# Substitutions in a minibinder against a putative transcriptional regulator

The target was a putative transcriptional regulator from Pseudomonadota.

Target sequence: MINYQNLKNFDAAEYLETKEDVLLFLNEAFSSRDTDHIVSAVESVLRSKPVRAMQGSGGNLKNVEQTFGEDRKPTLQTLICIAEALNSQLGLFPTDCTGAIS

Starting binder sequence: SRMLRELLKFVEDVGKEVGNLERKNVIQILARAFKFKPLINGDPQLKERYLALVKALKDGDQKEAAKQVREFIKLIKRKLN

Predicted structure:
Amino acid sequence: MINYQNLKNFDAAEYLETKEDVLLFLNEAFSSRDTDHIVSAVESVLRSKPVRAMQGSGGNLKNVEQTFGEDRKPTLQTLICIAEALNSQLGLFPTDCTGAIS
Amino acid sequence: SRMLRELLKFVEDVGKEVGNLERKNVIQILARAFKFKPLINGDPQLKERYLALVKALKDGDQKEAAKQVREFIKLIKRKLN
């Protein structure tokens, strides 16, 4: 079960309306390089309208809670399942050190 | 004190972006804000300013967002003294 109370005041979920919004949100969170930040972002995505729609009966994410860890936090498998449901995949990208913005 | 300085920089960066409140930009701002959740949730004054800024961003209200950025910066600077 997703811990609603910890994210109530920082919930971006209501603003994310499309699968593309979700991908943009997650990719921005990944660039933070902060584990707690990334976990919180995935939890918010799971409450978003497009992702909740996939968690219903017959949806691609109906069993997504089974991928959570012992602390009820999303895991790598949670991310893989979300990416697959969004017709996307996880990737690693080189850091853009030569194009850094001053 | 370090997190407060990082929050200040984040809000200053948001101030540079209030001229373009397209959905993509607002979504990226909201994603970056999650880093500061523990700091903001622990301080009612910071929380009030954060929620007012987020409302302006979600509404696409550039003028209000700019105002809330200025008020947020003032508050953070007072706490850094």

Every structure and every change in binding described here was predicted by computation, and none was measured.

## R to Y at position 23, R to K at 32, I to V at 40

Against the target, these substitutions made for a far worse predicted binder. In the starting binder's second helix, R23 had formed salt bridges with target E17 and D21, R32 had paired with target E28, and I40 had rested on target F10. The variant could not be placed reliably, so its contacts were unknown. Removing a positive charge beside acidic residues was one plausible cost. The starting sequence remained the working design.

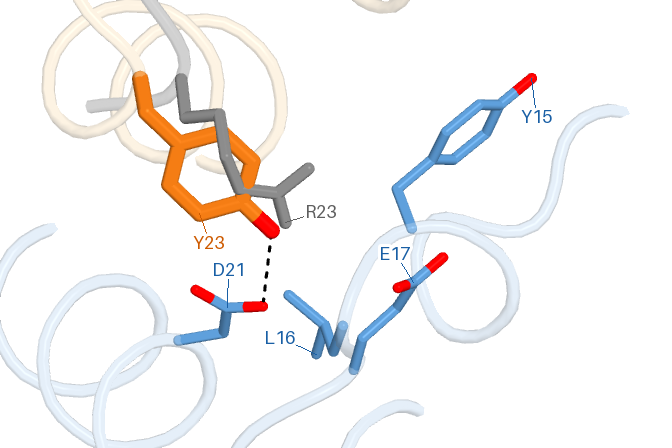
R to Y at position 23 near target Y15, L16, E17 and D21, with the old side chain gray, the new one orange and target residues blue. Each close-up shows one of several predicted models, with close polar atoms joined by dashes; some don't hold up in repeat predictions, and the text doesn't count them.

## R to Y at position 23, I to V at 27, K to T at 37, I to R at 40

Incorporating this set was predicted to reduce affinity sharply, and it was discarded. Again no dependable pose emerged. Binder I27 had nestled among target Y15, L16, D21, L24 and F25, a largely hydrophobic patch that the shorter valine may have filled poorly. Position 23 also lost its charge, while position 40 gained one where isoleucine had touched target F10.

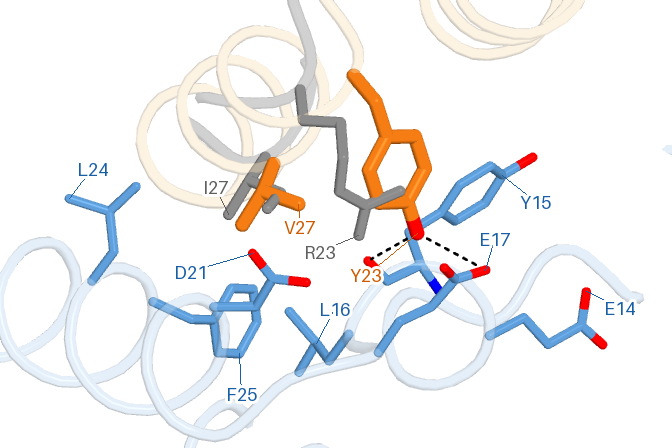
R to Y at position 23 and I to V at 27, with target Y15, E17, D21, L24 and F25.

## K to V at position 24, Q to H at 28, I to L at 40

Per the model, this variant probably impaired recognition of the target severely, so it was dropped. Binder V24 and L40 kept their predecessors' partners, target L24 and F10. Binder H28 still met target E28 but no longer L24, and binder N41 came away from target F10. These modest losses did not readily explain so large a decline.

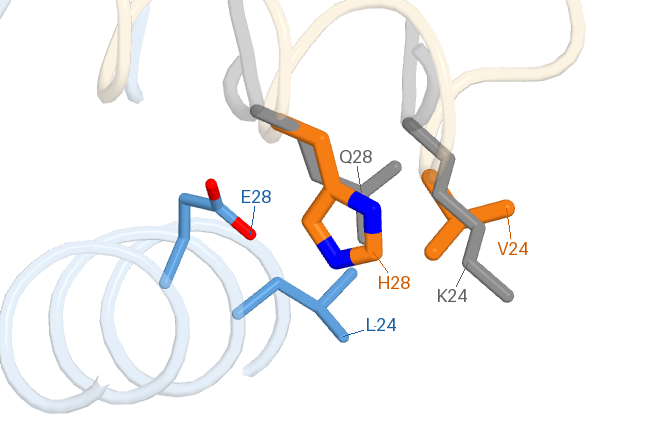
Q to H at position 28 and K to V at 24, beside target L24 and E28.

## R to K at position 23, Q to I at 28, K to A at 37

Together these substitutions made for a better predicted binder, which became the working design. Binder K23 preserved the salt bridges to target E17 and D21 and the hydrogen bond to the backbone of target Y15. Binder I28 lay against target L24 and E28, perhaps suiting the leucine better than glutamine had. Binder A37 still touched target F10, although binder N41 no longer did. No single substitution could be credited.

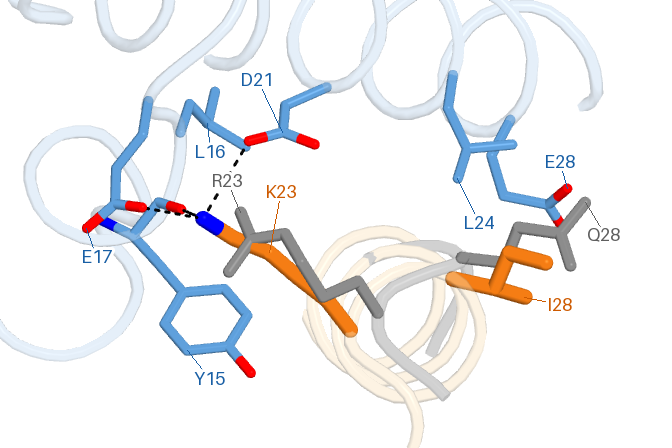
R to K at position 23 and Q to I at 28, with target Y15, E17, D21, L24 and E28.

## K to L at position 23, I to W at 27, N to L at 41, L to N at 51

Introducing these changes greatly lowered computed affinity, and none was kept. With no trustworthy pose, only the old contacts offered clues. Leucine could not reproduce the salt bridges of binder K23, and tryptophan may have been too bulky for the space beside target L24 and F25. Binder N41 had also hydrogen-bonded to the backbone of target N6, which a leucine side chain cannot do.

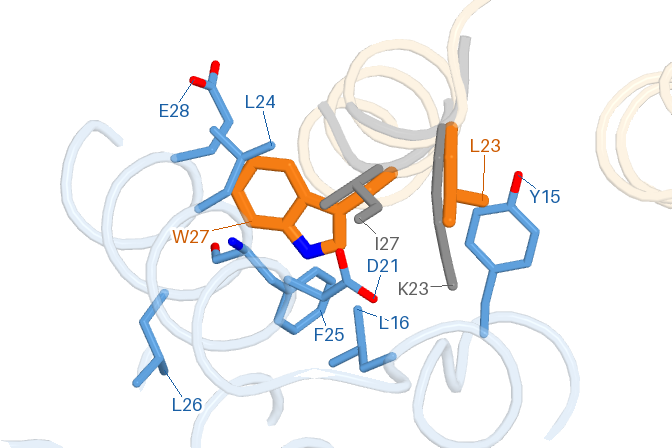
I to W at position 27 and K to L at 23, laid onto the earlier design's pose near target Y15, D21, L24 and F25.

## K to R at position 23, I to Q at 28, E to Y at 48, K to F at 58

According to the model, this combination probably enhanced recognition greatly, and it became the working design. Positions 23 and 28 returned to their starting residues. In the binder's third helix, Y48 reached target I2, Y4 and L7, where glutamate had made no lasting contact, and F58 offered target Y15 an aromatic neighbor in place of lysine.

The binder also shifted: its L30 gained target F10 and F25 and its F34 gained target A12, while its I40 and L51 left target F10 and N9, respectively. Broader hydrophobic packing was a reasonable explanation, though the individual contributions were not separated.

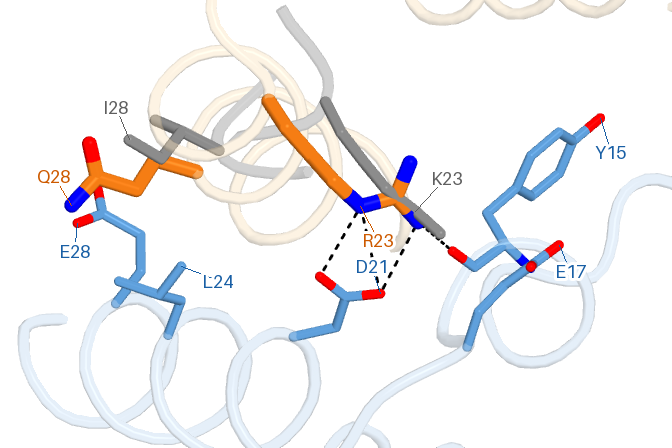
K to R at position 23 and I to Q at 28, with target Y15, E17, D21, L24 and E28.

## Y to M at position 50

Against the target, Y to M at position 50 made for a better predicted binder and was carried forward. Methionine sat against target F10, as tyrosine had. Elsewhere, binder A33 now reached target F10, and binder F34 added target D11 and S44. The slimmer, more flexible side chain may have let the neighboring helix settle closer.

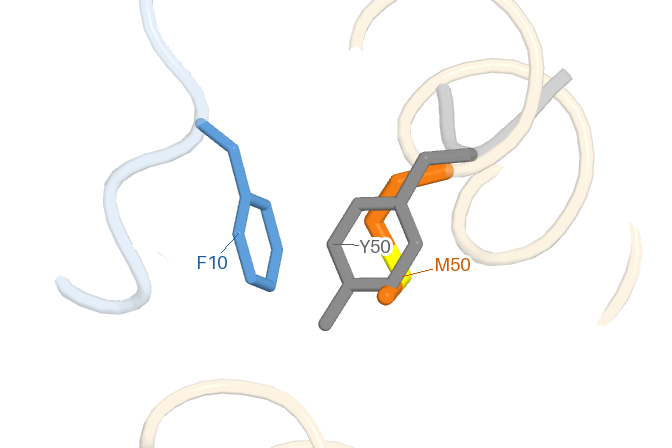
Y to M at position 50, beside target F10.

## F to D at position 34

Incorporating F to D at position 34 left predicted affinity about the same, and the working design kept phenylalanine. Its ring had contacted target F10, D11, A12, F25, H37, S40, A41 and S44. Aspartate still touched target A12 and F25, and it hydrogen-bonded to target S40, S44 and the backbone of A41. Those bonds apparently offset the lost packing in a pocket with both polar and hydrophobic walls.

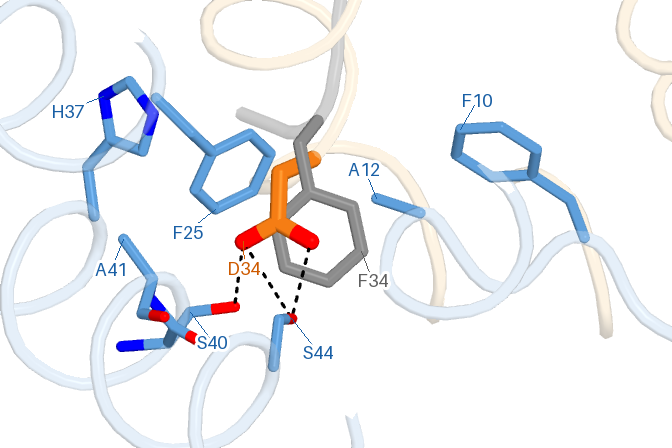
F to D at position 34, among target F10, A12, F25, H37, S40, A41 and S44.

## L to V at position 51

Per the model, L to V at position 51 probably left recognition intact, and it was not adopted. Leucine had leaned on target L7 and F10, whereas valine only grazed target F10 and Y15. Binder K47 also lost its packing with target K8. These contacts seemed to contribute little.

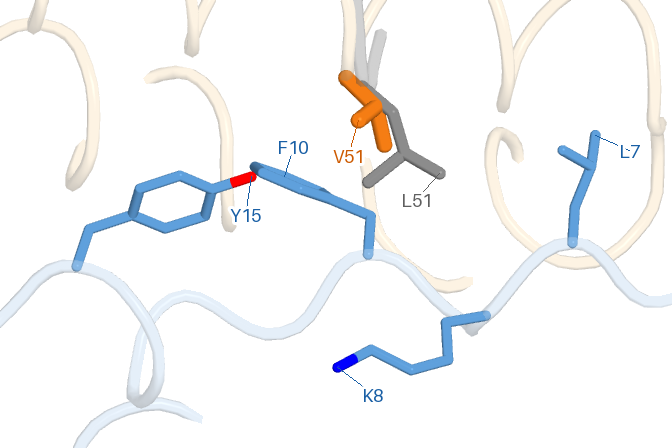
L to V at position 51, near target L7, K8, F10 and Y15.

## A to G at position 31, F to D at 34, P to D at 38, I to V at 40

This set made for an essentially unchanged binder in the prediction, so the working design stood. Binder D34 repeated its hydrogen bonds. Binder G31 gave up packing with target F25 and E28 but kept its backbone hydrogen bond to target H37, which needs no side chain. Binder V40 still met target F10, and position 38 stayed off the interface. A new salt bridge from binder K35 to target D34 may have helped balance the losses.

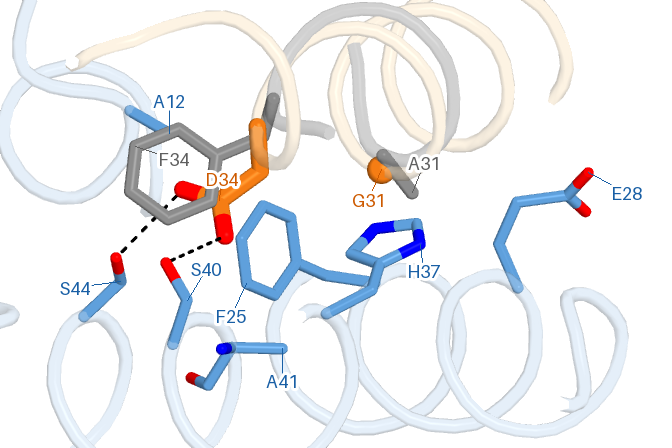
F to D at position 34 and A to G at 31, with target F25, E28, H37, S40 and S44.

## L to V at position 30, P to A at 44, K to W at 47

Incorporating these substitutions reduced modelled affinity, and they were set aside. Binder L30 had spanned target F10, A12, Y15 and F25, of which valine reached only A12. Binder K47 had hydrogen-bonded to target N9 and the backbone of L7, whereas tryptophan merely rested on target K8. Position 44 traded target Y4 for K8. Either the shorter reach at 30 or the looser hold on this target loop could have been responsible.

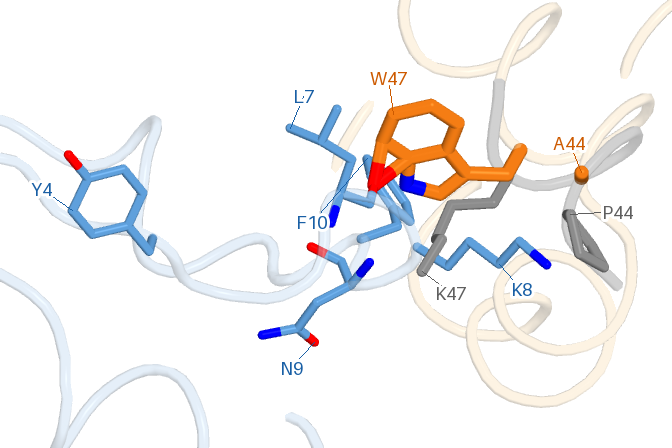
K to W at position 47 and P to A at 44, along target Y4, L7, K8, N9 and F10.

## I to P at position 27, A to L at 31, N to D at 41, K to H at 47

By the model's estimate, this variant probably impaired recognition badly, and it was not retained. Binder P27 kept isoleucine's partners, and binder L31 even added packing with target A29 and H37. However, binder H47 lost the hydrogen bond to target N9, binder D41 lost packing with target F10, and binder R23 lost its bond to the backbone of target Y15. Proline can distort a helix and leucine may have crowded alanine's space, so the surviving contacts could have concealed strain.

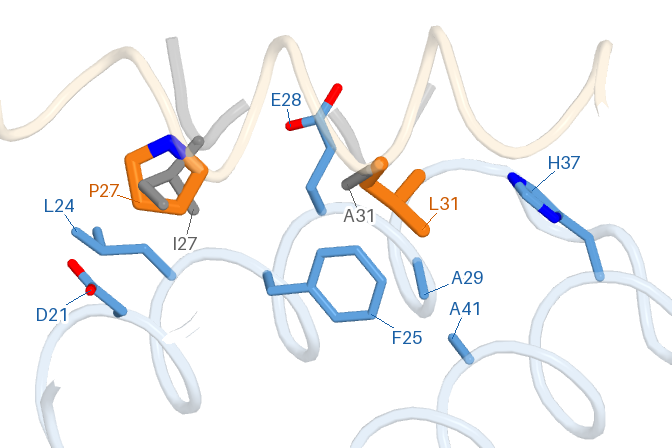
A to L at position 31 and I to P at 27, with target D21, L24, F25, E28, A29 and H37.

## Q to E at position 45, Y to G at 48, F to K at 58

Against the target, these changes made for a worse predicted binder and were dropped. Binder G48 only brushed target Y4 and L7 and no longer reached I2. Binder E45 and K58 stayed on target Y4 and Y15, respectively, while binder L30 lost target F25. Possible causes included the missing aromatic rings and glycine's tendency to loosen a helix.

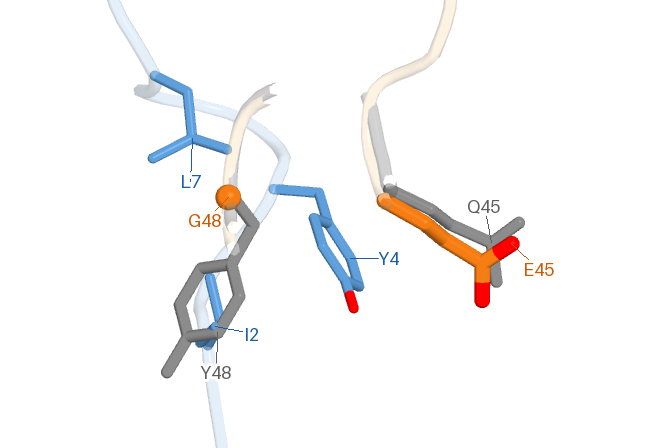
Y to G at position 48 and Q to E at 45, near target I2, Y4 and L7.

## K to R at position 24, I to M at 27, L to V at 30, P to R at 44

Adding this group was expected to reduce affinity, so the working design was unchanged. Both arginines kept the earlier partners, target L24 and Y4. Binder M27 exchanged target F25 for Y15, and binder V30 lost target A12 and F25. The backbone hydrogen bond from binder A31 to target H37 also disappeared. Withdrawal from target F25 was a plausible cause, although valine at 30 again came with other changes.

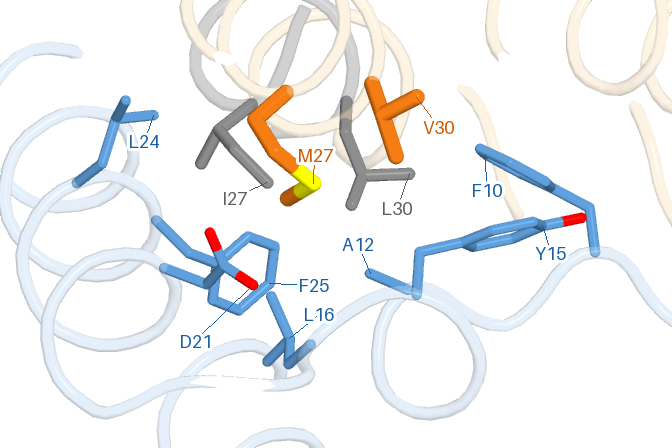
I to M at position 27 and L to V at 30, with target F10, A12, Y15, D21, L24 and F25.

## Y to E at position 48

Per the model, Y to E at position 48 probably left recognition intact, and tyrosine stayed in the working design. Glutamate touched target Y4 but gave up I2 and L7. The ring's extra contacts therefore appeared dispensable here, which hinted that binder F58 had mattered more when the two aromatic residues arrived together.

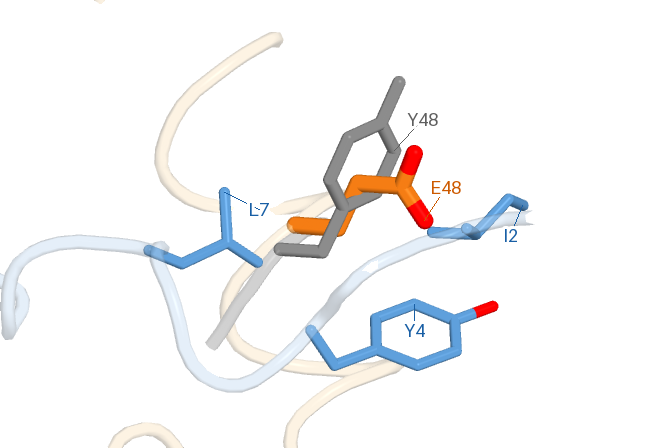
Y to E at position 48, beside target I2, Y4 and L7.

## F to T at position 34, K to R at 35, L to K at 51, F to R at 58

These substitutions made for a poorer computed binder and were not kept. Binder T34 touched only target S40, supplying neither phenylalanine's broad packing nor aspartate's hydrogen bonds. Binder K51 moved from target L7 and F10 to K8, while binder R58 remained on target Y15. Binder R35 gained a salt bridge to target D34, apparently too little to compensate, particularly as binder L30 also lost target A12 and F25.

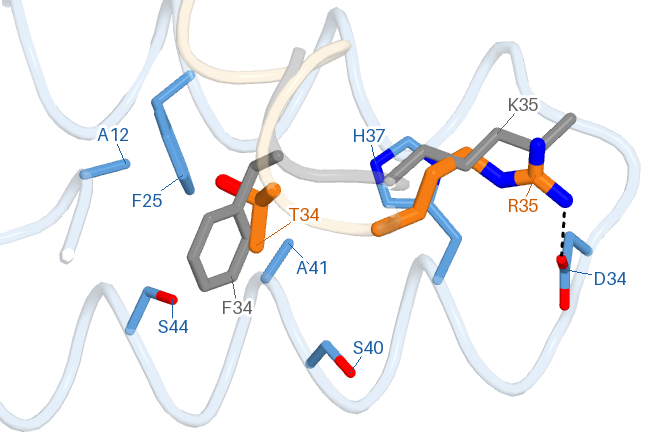
F to T at position 34 and K to R at 35, with target F25, D34, H37, S40 and S44.

## F to D at position 34, G to S at 42, Q to E at 45

Incorporating this set did not appreciably alter predicted affinity, and the working design stood. Binder D34 again hydrogen-bonded to target S40 and S44. Position 42 had no persistent contact before or after, and binder E45 stayed against target Y4. That tolerance suggested that glutamate at 45 had not driven the decline when it accompanied substitutions at 48 and 58.

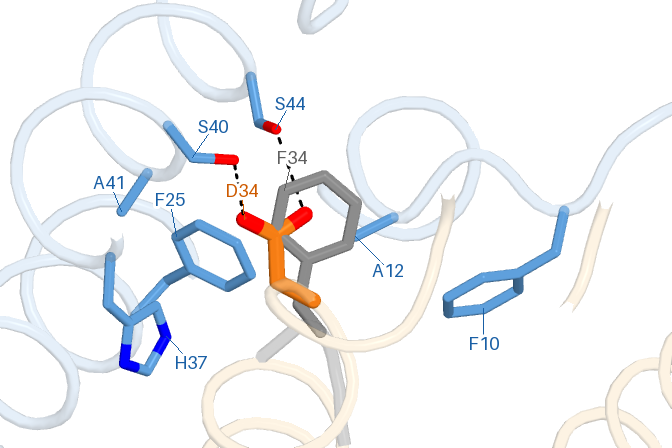
F to D at position 34, surrounded by target F10, A12, F25, H37, S40, A41 and S44.

## K to Y at position 24

In the model, K to Y at position 24 probably left recognition as it was, and lysine was retained. Lysine had lain against target L24, which tyrosine scarcely reached. The contact seemed peripheral, and the aromatic ring found no new partner.

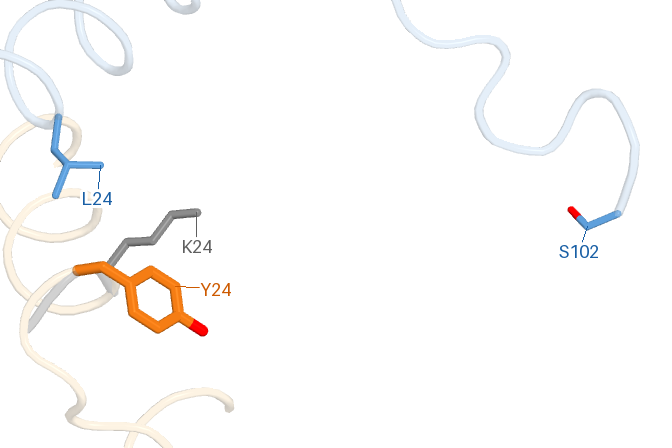
K to Y at position 24, with target L24 and S102.

## L to R at position 30, A to G at 31, F to A at 34

Against the target, this combination made for a far worse predicted binder and was discarded. Binder R30 hydrogen-bonded to the backbone of target D11 and A12 but left F10 and F25. Binder G31 lost packing with target F25 and E28, and binder A34 only skimmed its pocket. Since glycine at 31 had been tolerated in another combination, the charge at 30 and the cavity at 34 were the likelier causes.

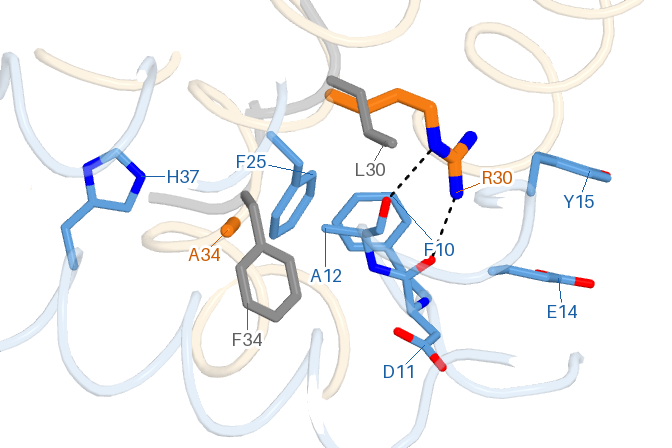
F to A at position 34 and L to R at 30, with target F10, D11, A12, Y15, F25 and H37.

## The final design and what the predictions favored

The best design of the series was the working design reached with Y to M at position 50: SRMLRELLKFVEDVGKEVGNLERKNVIQILARAFKFAPLINGDPQLKYRMLALVKALFDGDQKEAAKQVREFIKLIKRKLN

It also differed from the start by K to A at position 37, E to Y at 48 and K to F at 58. It was predicted to bind far better than the starting binder, with a confidently modelled interface.

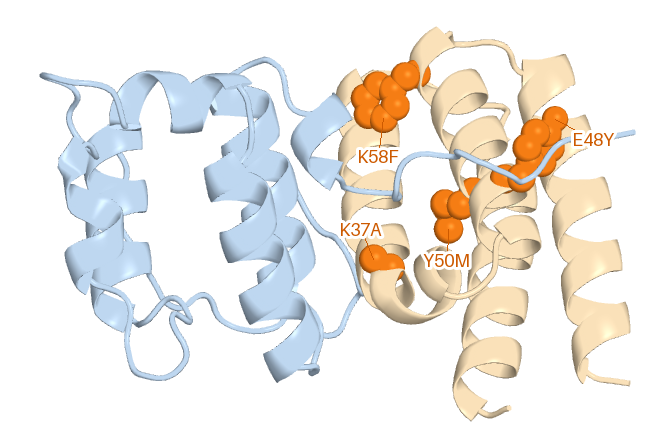
The whole final complex, with the target pale blue, the binder pale orange and side chains that differ from the start shown as orange spheres.

The predictions favored a hydrophobic face on the binder's second helix, set against target F10, Y15, L24 and F25. That meant isoleucine at 27, leucine at 30 and a small residue at 31. Position 34 accepted either phenylalanine to fill the pocket or aspartate to bond with target S40 and S44. Around this core, the favored designs kept arginine or lysine at 23 near target D21, and arginine at 32 opposite target E28.

On the binder's third helix, methionine at 50 beside target F10 was the only improvement isolated by a single substitution. Phenylalanine at 58 against target Y15, and lysine at 47 bonding to the target loop from L7 to N9, were supported only by combined changes. Binder positions 24, 48 and 51 each tolerated a lone substitution.

The predictions disfavored variants that removed the positive charge at 23, replaced isoleucine at 27, shortened or charged the residue at 30, or left 34 with neither bulk nor hydrogen bonds. Each of those changes came alongside others, so the case for avoiding them rested on a recurring pattern across variants.